# Fitting a minibinder to a bacterial alpha/beta fold hydrolase

A tryptophan projected from a strand of the target, a bacterial alpha/beta fold hydrolase, into a hydrophobic patch lined with leucine and phenylalanine. The starting design, a 65-residue minibinder, laid its first helix across this patch and paired its first strand with a neighboring target strand. All structures were computed, and every verdict on binding was a prediction drawn from a modeled interface, never a measurement.

Target sequence: MIGFLVVTNCLAADYAKKQTVIADGHPIAVWSKEVPNPRGVILLHHGRTWSSLPDFDLQVQGEELSLMDGFNEAGFSVWAMDARGYGETPRDESGWNTPNRAAKDVSIVIDWLSRETGRKVHLWGWSMGSMIGQLVTQQYPQHIASLTLFGYPLKVLQR

Starting binder: MISDIVSDEELQTLIRIVEILKAQEDYFGIPIGAELEVAPIGKTEAVYVYFDDDVDEARAEVRPL

Co-folded model of the target and the binder:
Amino acid sequence: MIGFLVVTNCLAADYAKKQTVIADGHPIAVWSKEVPNPRGVILLHHGRTWSSLPDFDLQVQGEELSLMDGFNEAGFSVWAMDARGYGETPRDESGWNTPNRAAKDVSIVIDWLSRETGRKVHLWGWSMGSMIGQLVTQQYPQHIASLTLFGYPLKVLQR
Amino acid sequence: MISDIVSDEELQTLIRIVEILKAQEDYFGIPIGAELEVAPIGKTEAVYVYFDDDVDEARAEVRPL
């Protein structure tokens, strides 16, 4: 019976795990892939068009296209959050998800992650998520270890 | 120096992520930007990690914030 316990745990780690974090009474969907004894903790924020799983956990047979899997291979535990009205996070009842609201939601997820892991969080922002990440880092820096930006429009202007 | 901003292990992670972004660009045929700007909190410089198509490998350099 020893093998079934190990296999069960490994199979559970193959898919992103969904958790819910309550942000000012609103359920935020958070997806994770964890590794044992991680080197660090990553939080990813998606862009305007898609959501966490399409943006960060792209699974194509024969291809290595998942950023979440890449972080795990490097020894990091990784989370990705669905902003209000994206993926499995319900739309705000007001119909309005301002930049300040979005930044506050990210800060609440970061605080939750810091409590769960005992670590500061490396925040990664893709496209629209890079603008939100900058705002979060300005307003709520205390549990952020670093900010990484990619797919930001400024790259186009610099090239 | 890059090592003043990120550890060697962190740099290898960033390189791997840039390689995945490059693989996405190649798979979709769309220039999504295989590059990162990494800014640790409390530092005045960032590490810029990118895929250099001229030598077909990821590179890193330091830039002021």

Each candidate was made by editing the running best binder and was compared with it.

## 1. Thr13 to Ile

Thr13, in the binder's first helix, lay against target Phe71, Ala74 and Phe76. With Ile there, the candidate underperformed in silico and was dropped. Ile kept Ala74 and Phe76 but lost Phe71, and binder Leu36 left target Phe150. Despite the greasy surroundings, the larger side chain may have fitted less well.

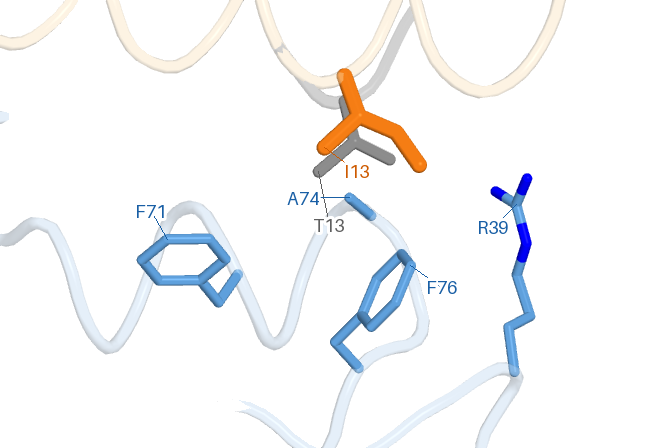
Thr13 to Ile near target Phe71, Ala74 and Phe76, with the old side chain gray, the new one orange and target residues blue. Only one of the repeated predictions is pictured each time, with dashes for its possible hydrogen bonds; the discussion ignores those that don't recur across predictions.

## 2. Ile20 to Asn and Leu36 to Met

Helix residue Ile20 touched target Leu65 and Leu67, while strand residue Leu36 met target Trp124, Thr148 and Phe150. The paired edits were predicted to impair binding severely and were discarded. The model could not place this binder reliably. A polar amide between leucines was a plausible cause, but the effect of Met could not be separated from it.

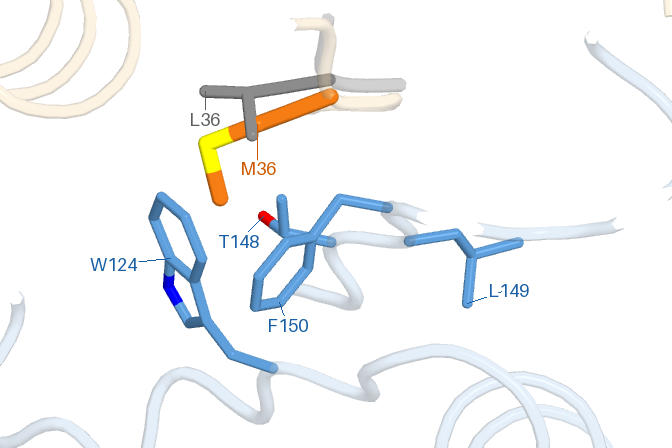
Leu36 to Met, overlaid on the earlier design's pose, with target Trp124, Thr148 and Phe150.

## 3. Phe28 to Ala

Phe28, late in the first helix, rested on target Leu58. The Ala candidate outperformed the starting design in silico and became the running best. Ala made no lasting contact with the target, while binder Glu35 picked up target Val156. Shedding the ring may have let the binder settle more comfortably, though the contacts left the reason unclear.

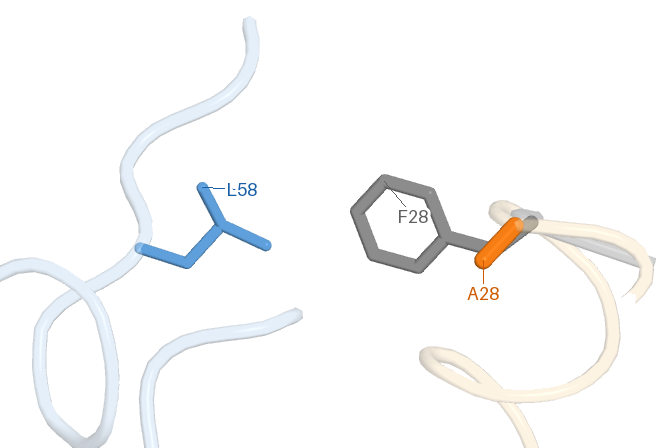
Phe28 to Ala beside target Leu58.

## 4. Glu9 to Asn

Glu9, early in the first helix, leaned on target Arg39. Replacing it with Asn was expected neither to help nor to hurt, so Glu stayed. Asn still touched Arg39, suggesting that the negative charge mattered little.

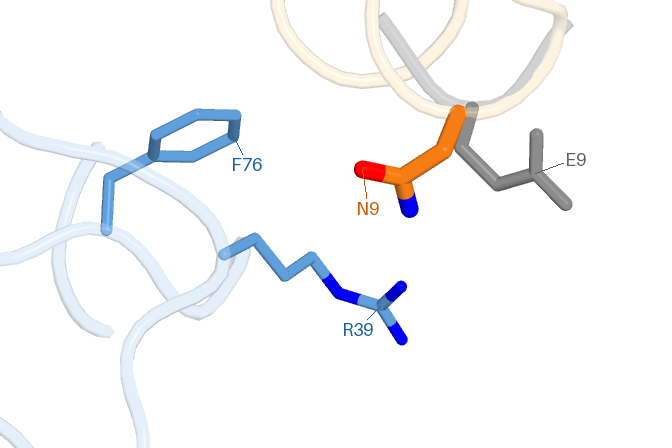
Glu9 to Asn near target Arg39 and Phe76.

## 5. Ile20 to Val

Val shortened by one carbon the binder side chain that met target Leu65 and Leu67. This candidate was far less likely to bind, by the model, and was set aside. Val still reached both leucines, although binder Glu35 lost target Val156. The contacts hardly explained so large a penalty, but Ile probably filled the space more snugly.

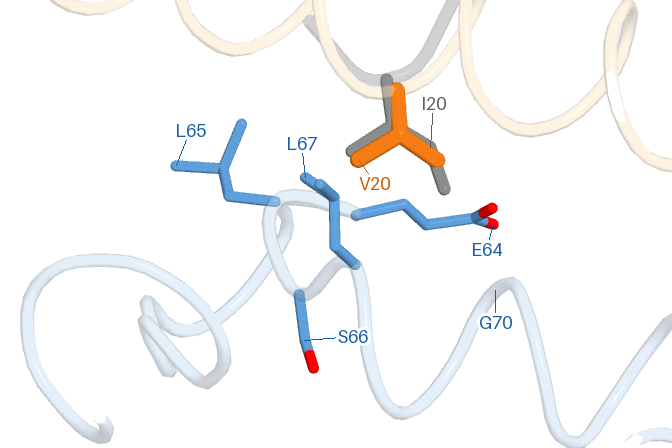
Ile20 to Val near target Leu65, Leu67 and Gly70.

## 6. Glu9 to Asp

Asp kept the charge of binder Glu9, the neighbor of target Arg39, on a shorter side chain. Predicted binding was essentially unchanged, and the running best stood. Asp only grazed Arg39, and binder Glu35 again lost target Val156, so neither contact seemed essential.

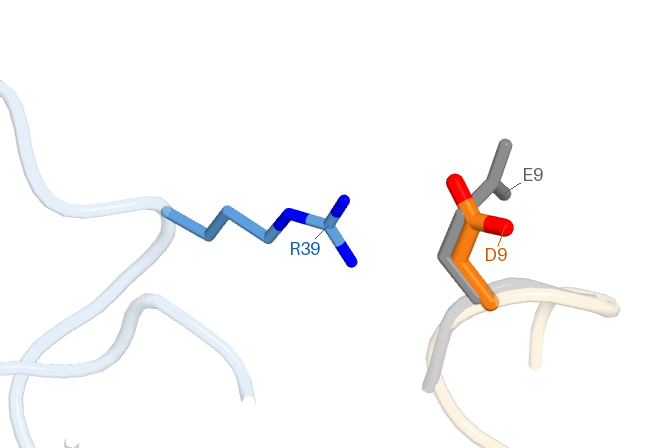
Glu9 to Asp beside target Arg39.

## 7. Leu21 to Phe

Leu21 reached from the binder's helix to target Leu67 and Phe150. Phe in its place was expected to reduce affinity sharply and was not kept. The ring held Phe150 but traded Leu67 for target Trp126, and binder Glu35 lost target Val156. A broad, rigid ring probably suited this space less well than a branched aliphatic chain.

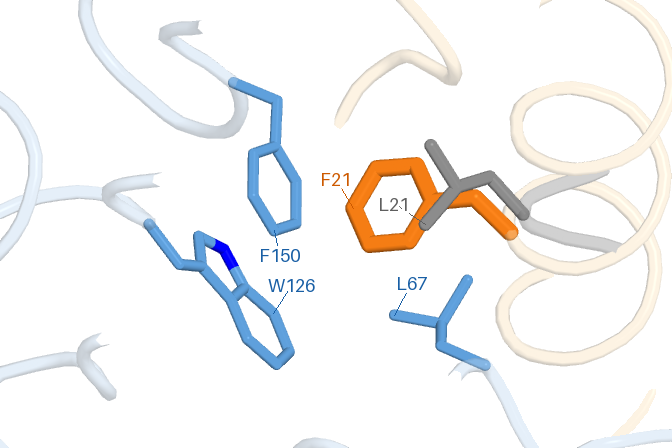
Leu21 to Phe among target Leu67, Trp126 and Phe150.

## 8. Val38 to Thr

Val38, on the binder's first strand, sat against target Thr148. The edit to Thr was predicted to improve binding and joined Ala28 in the running best. Thr preserved the contact and added a hydrogen bond to Thr148, probably helping by offering a polar partner with nearly the same shape as Val. Binder Ile41 also gained target Ser146, while binder Glu35 and Leu36 lost target Val156 and Phe150, respectively.

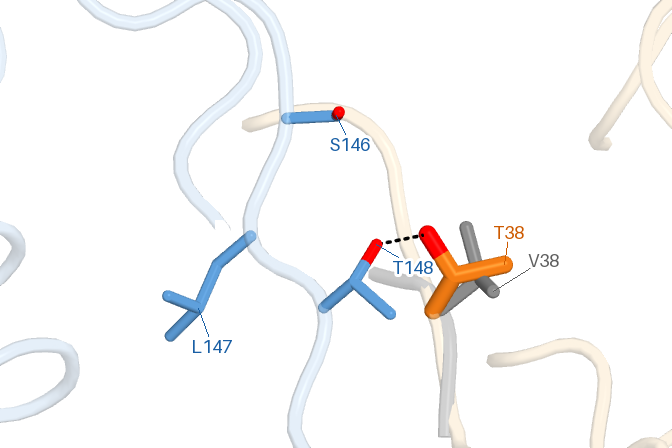
Val38 to Thr alongside target Ser146, Leu147 and Thr148.

## 9. Ala39 to Arg and Asp56 to Asn

Binder Ala39 formed a backbone hydrogen bond with target Leu147, whereas Asp56, on the binder's third strand, had no consistent target partner. Together the edits were expected to enhance affinity, and both were carried forward. Arg kept the backbone bond, Asn stayed clear of the target, and binder Ile41 lost target Ser146. The contacts did not explain the gain. Both edits made the binder less negative, which may have mattered, but neither could be credited alone.

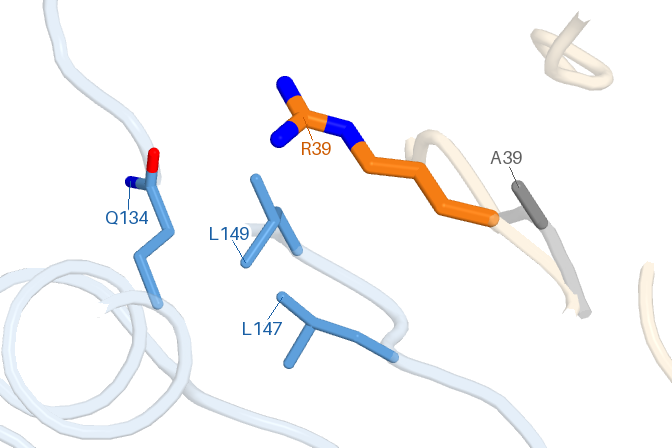
Ala39 to Arg near target Gln134, Leu147 and Leu149.

## 10. Tyr50 to Asn

Tyr50, on the binder's second strand, brushed target Arg159. With Asn, the candidate performed about as well in silico and was not adopted. The faint contact disappeared, having apparently contributed little.

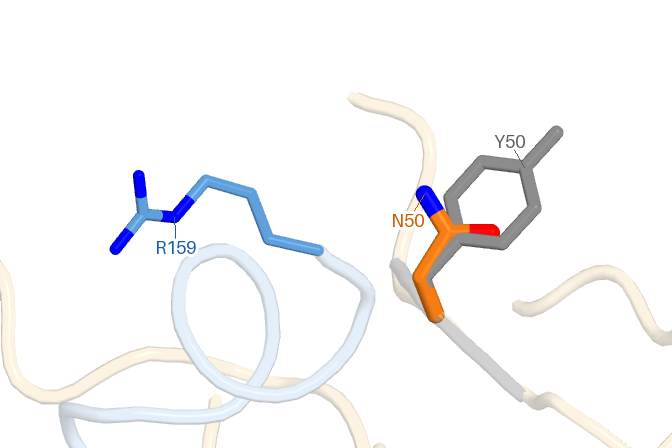
Tyr50 to Asn near target Arg159.

## 11. Ile32 to Val

Ile32, in a binder loop, skimmed target Trp126 and Gly151. Trimming it to Val left the predicted affinity about level, so Ile remained. Val made the same glancing contacts. This loosely engaged position seemed able to spare a carbon, unlike binder position 20.

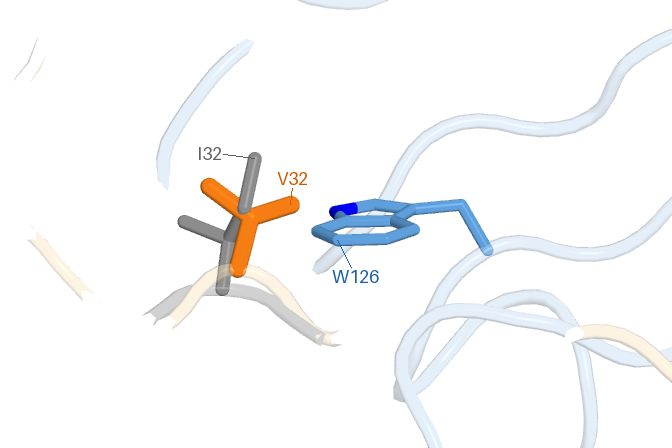
Ile32 to Val beside target Trp126.

## 12. Ile41 to Leu

Binder loop residue Ile41 touched target Ile144 and Ala145 and shared a backbone hydrogen bond with the latter. The Leu candidate was about as likely to bind, by the model, and the running best held. Leu kept these interactions and added target Thr137, Pro141 and Ser146. Wider contact evidently did not guarantee a better fit.

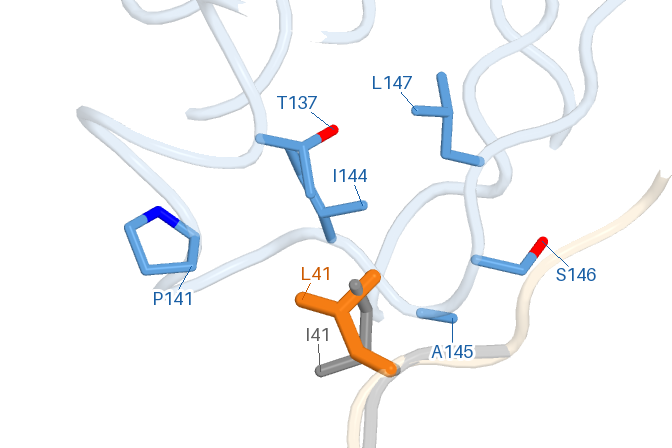
Ile41 to Leu among target Thr137, Pro141, Ile144, Ala145 and Ser146.

## 13. Glu37 to Gln and Arg39 to Ala

Binder Glu37 and Arg39 paired through their backbones with target Leu149 and Leu147, respectively. Editing both made no appreciable difference in silico, and neither edit was retained. Both backbone bonds survived, Gln reached target Leu154, and binder Ile41 regained target Ser146. The pairing appeared tolerant of side-chain changes, although opposing effects could have canceled.

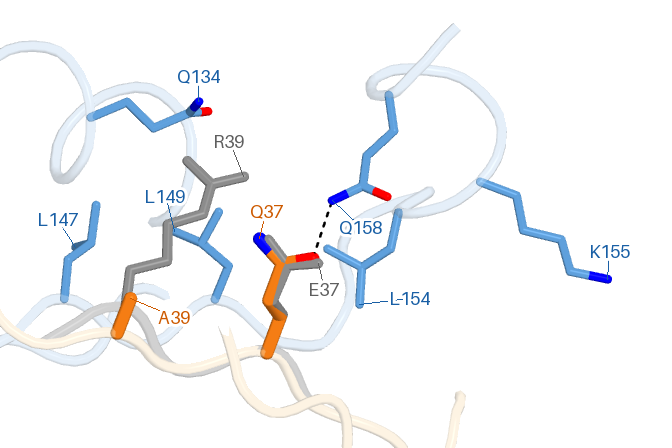
Glu37 to Gln and Arg39 to Ala near target Leu147, Leu149 and Leu154.

## 14. Glu9 to Thr and Glu35 to Val

In the running best, binder Glu9 formed a salt bridge with target Arg39, and strand residue Glu35 lightly touched target Phe150, Gly151 and Lys155. The combination was expected to hurt binding and was rejected. Thr hydrogen-bonded to Arg39 and touched target Phe76, Val met target Val156, and binder Leu36 regained Phe150. Given the earlier tolerance at position 9, losing the acid near Lys155 was a possible cause, but neither edit was tested alone.

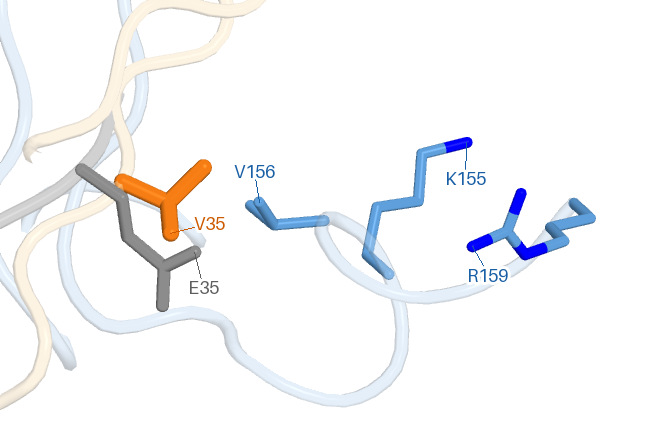
Glu35 to Val near target Lys155, Val156 and Arg159.

## 15. Glu9 to Asp

Asp was tried again, this time replacing a binder Glu9 that was salt-bridged to target Arg39. No real change in affinity was predicted, and Glu was retained. Asp preserved both the contact and the bridge, so either acid apparently had enough reach.

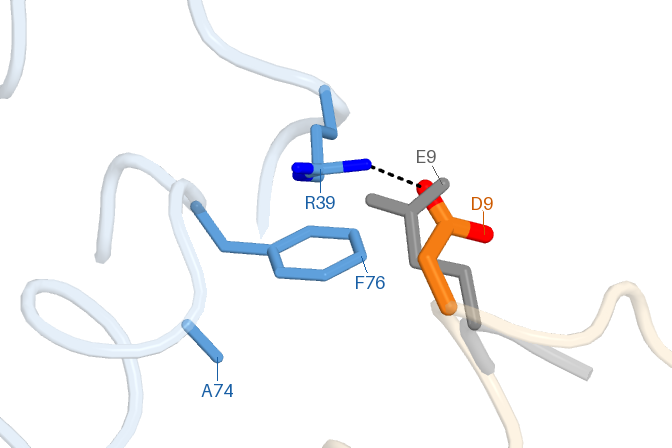
Glu9 to Asp near target Arg39, Ala74 and Phe76.

## 16. Glu9 to Lys

Lys reversed the charge of binder Glu9, the salt-bridge partner of target Arg39. The candidate roughly matched the running best in silico and did not replace it. Lys still touched Arg39, placing like charges close together. Perhaps solvent screened this edge of the interface, making the bridge worth little and the repulsion mild.

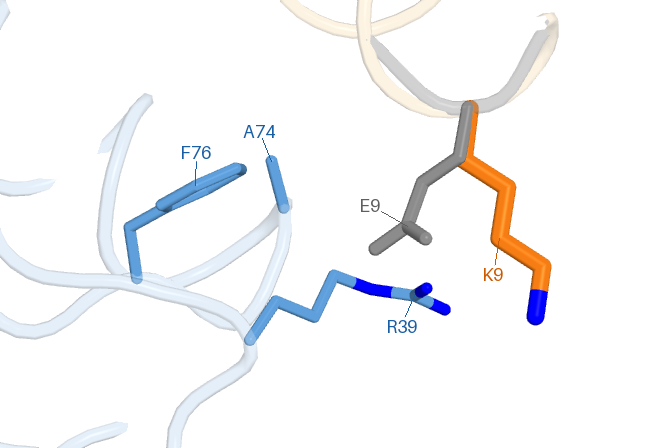
Glu9 to Lys near target Arg39, Ala74 and Phe76.

## 17. Leu21 to Phe

Binder Leu21, still against target Leu67 and Phe150, was again replaced with Phe. The edit was predicted to impair binding, though less drastically than before, and Leu stayed. This time the ring kept both partners, so losing Leu67 could not account for both setbacks. Excess bulk or unsuitable shape was the likelier common cause.

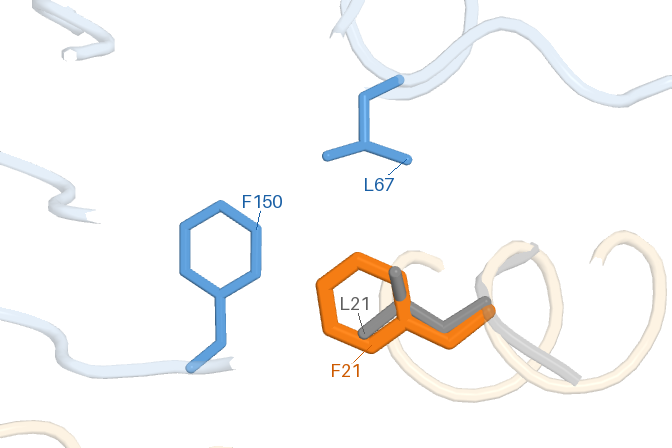
Leu21 to Phe beside target Leu67 and Phe150.

## The resulting design and what the target favored

Candidate 9 was the best overall, carrying Phe28 to Ala, Val38 to Thr, Ala39 to Arg and Asp56 to Asn. It far outperformed the starting design in silico, and its interface was modeled with confidence.

Final binder: MISDIVSDEELQTLIRIVEILKAQEDYAGIPIGAELETRPIGKTEAVYVYFDDDVNEARAEVRPL

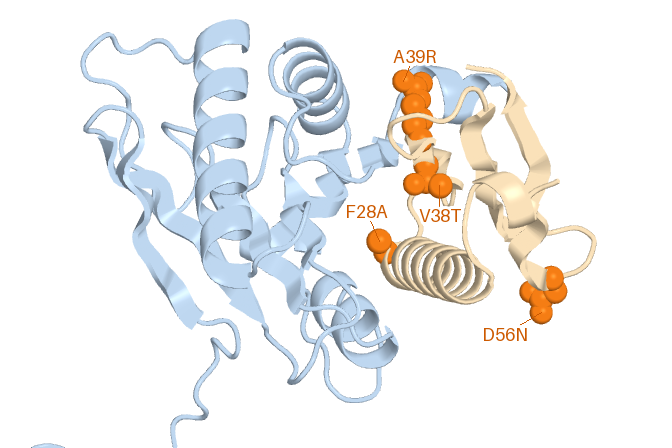
The final complex, with the target pale blue, the binder pale orange and side chains that differ from the start as orange spheres.

The predictions favored closely fitted aliphatic side chains over the target's hydrophobic patch. Binder Ile20 met target Leu65 and Leu67, and binder Leu21 met target Leu67 and Phe150, while binder Leu14, Ile17 and Leu36 covered target Trp124. At binder position 13, Thr was preferred to Ile, and at 28, Ala to Phe. Binder Arg16, Gln24 and Tyr27 engaged the target's rim around Glu64 and Leu65 but were never varied.

Along the strand, the favored designs kept backbone hydrogen bonds from binder positions 37, 39 and 41 to target Leu149, Leu147 and Ala145, with Thr at binder position 38 offering a hydroxyl to target Thr148. Binder positions 9, 32, 41 and 50 tolerated the single edits tried. The predictions argued most strongly against disturbing the helix's fit, whether by shrinking binder Ile20 or by putting an aromatic ring in place of binder Leu21.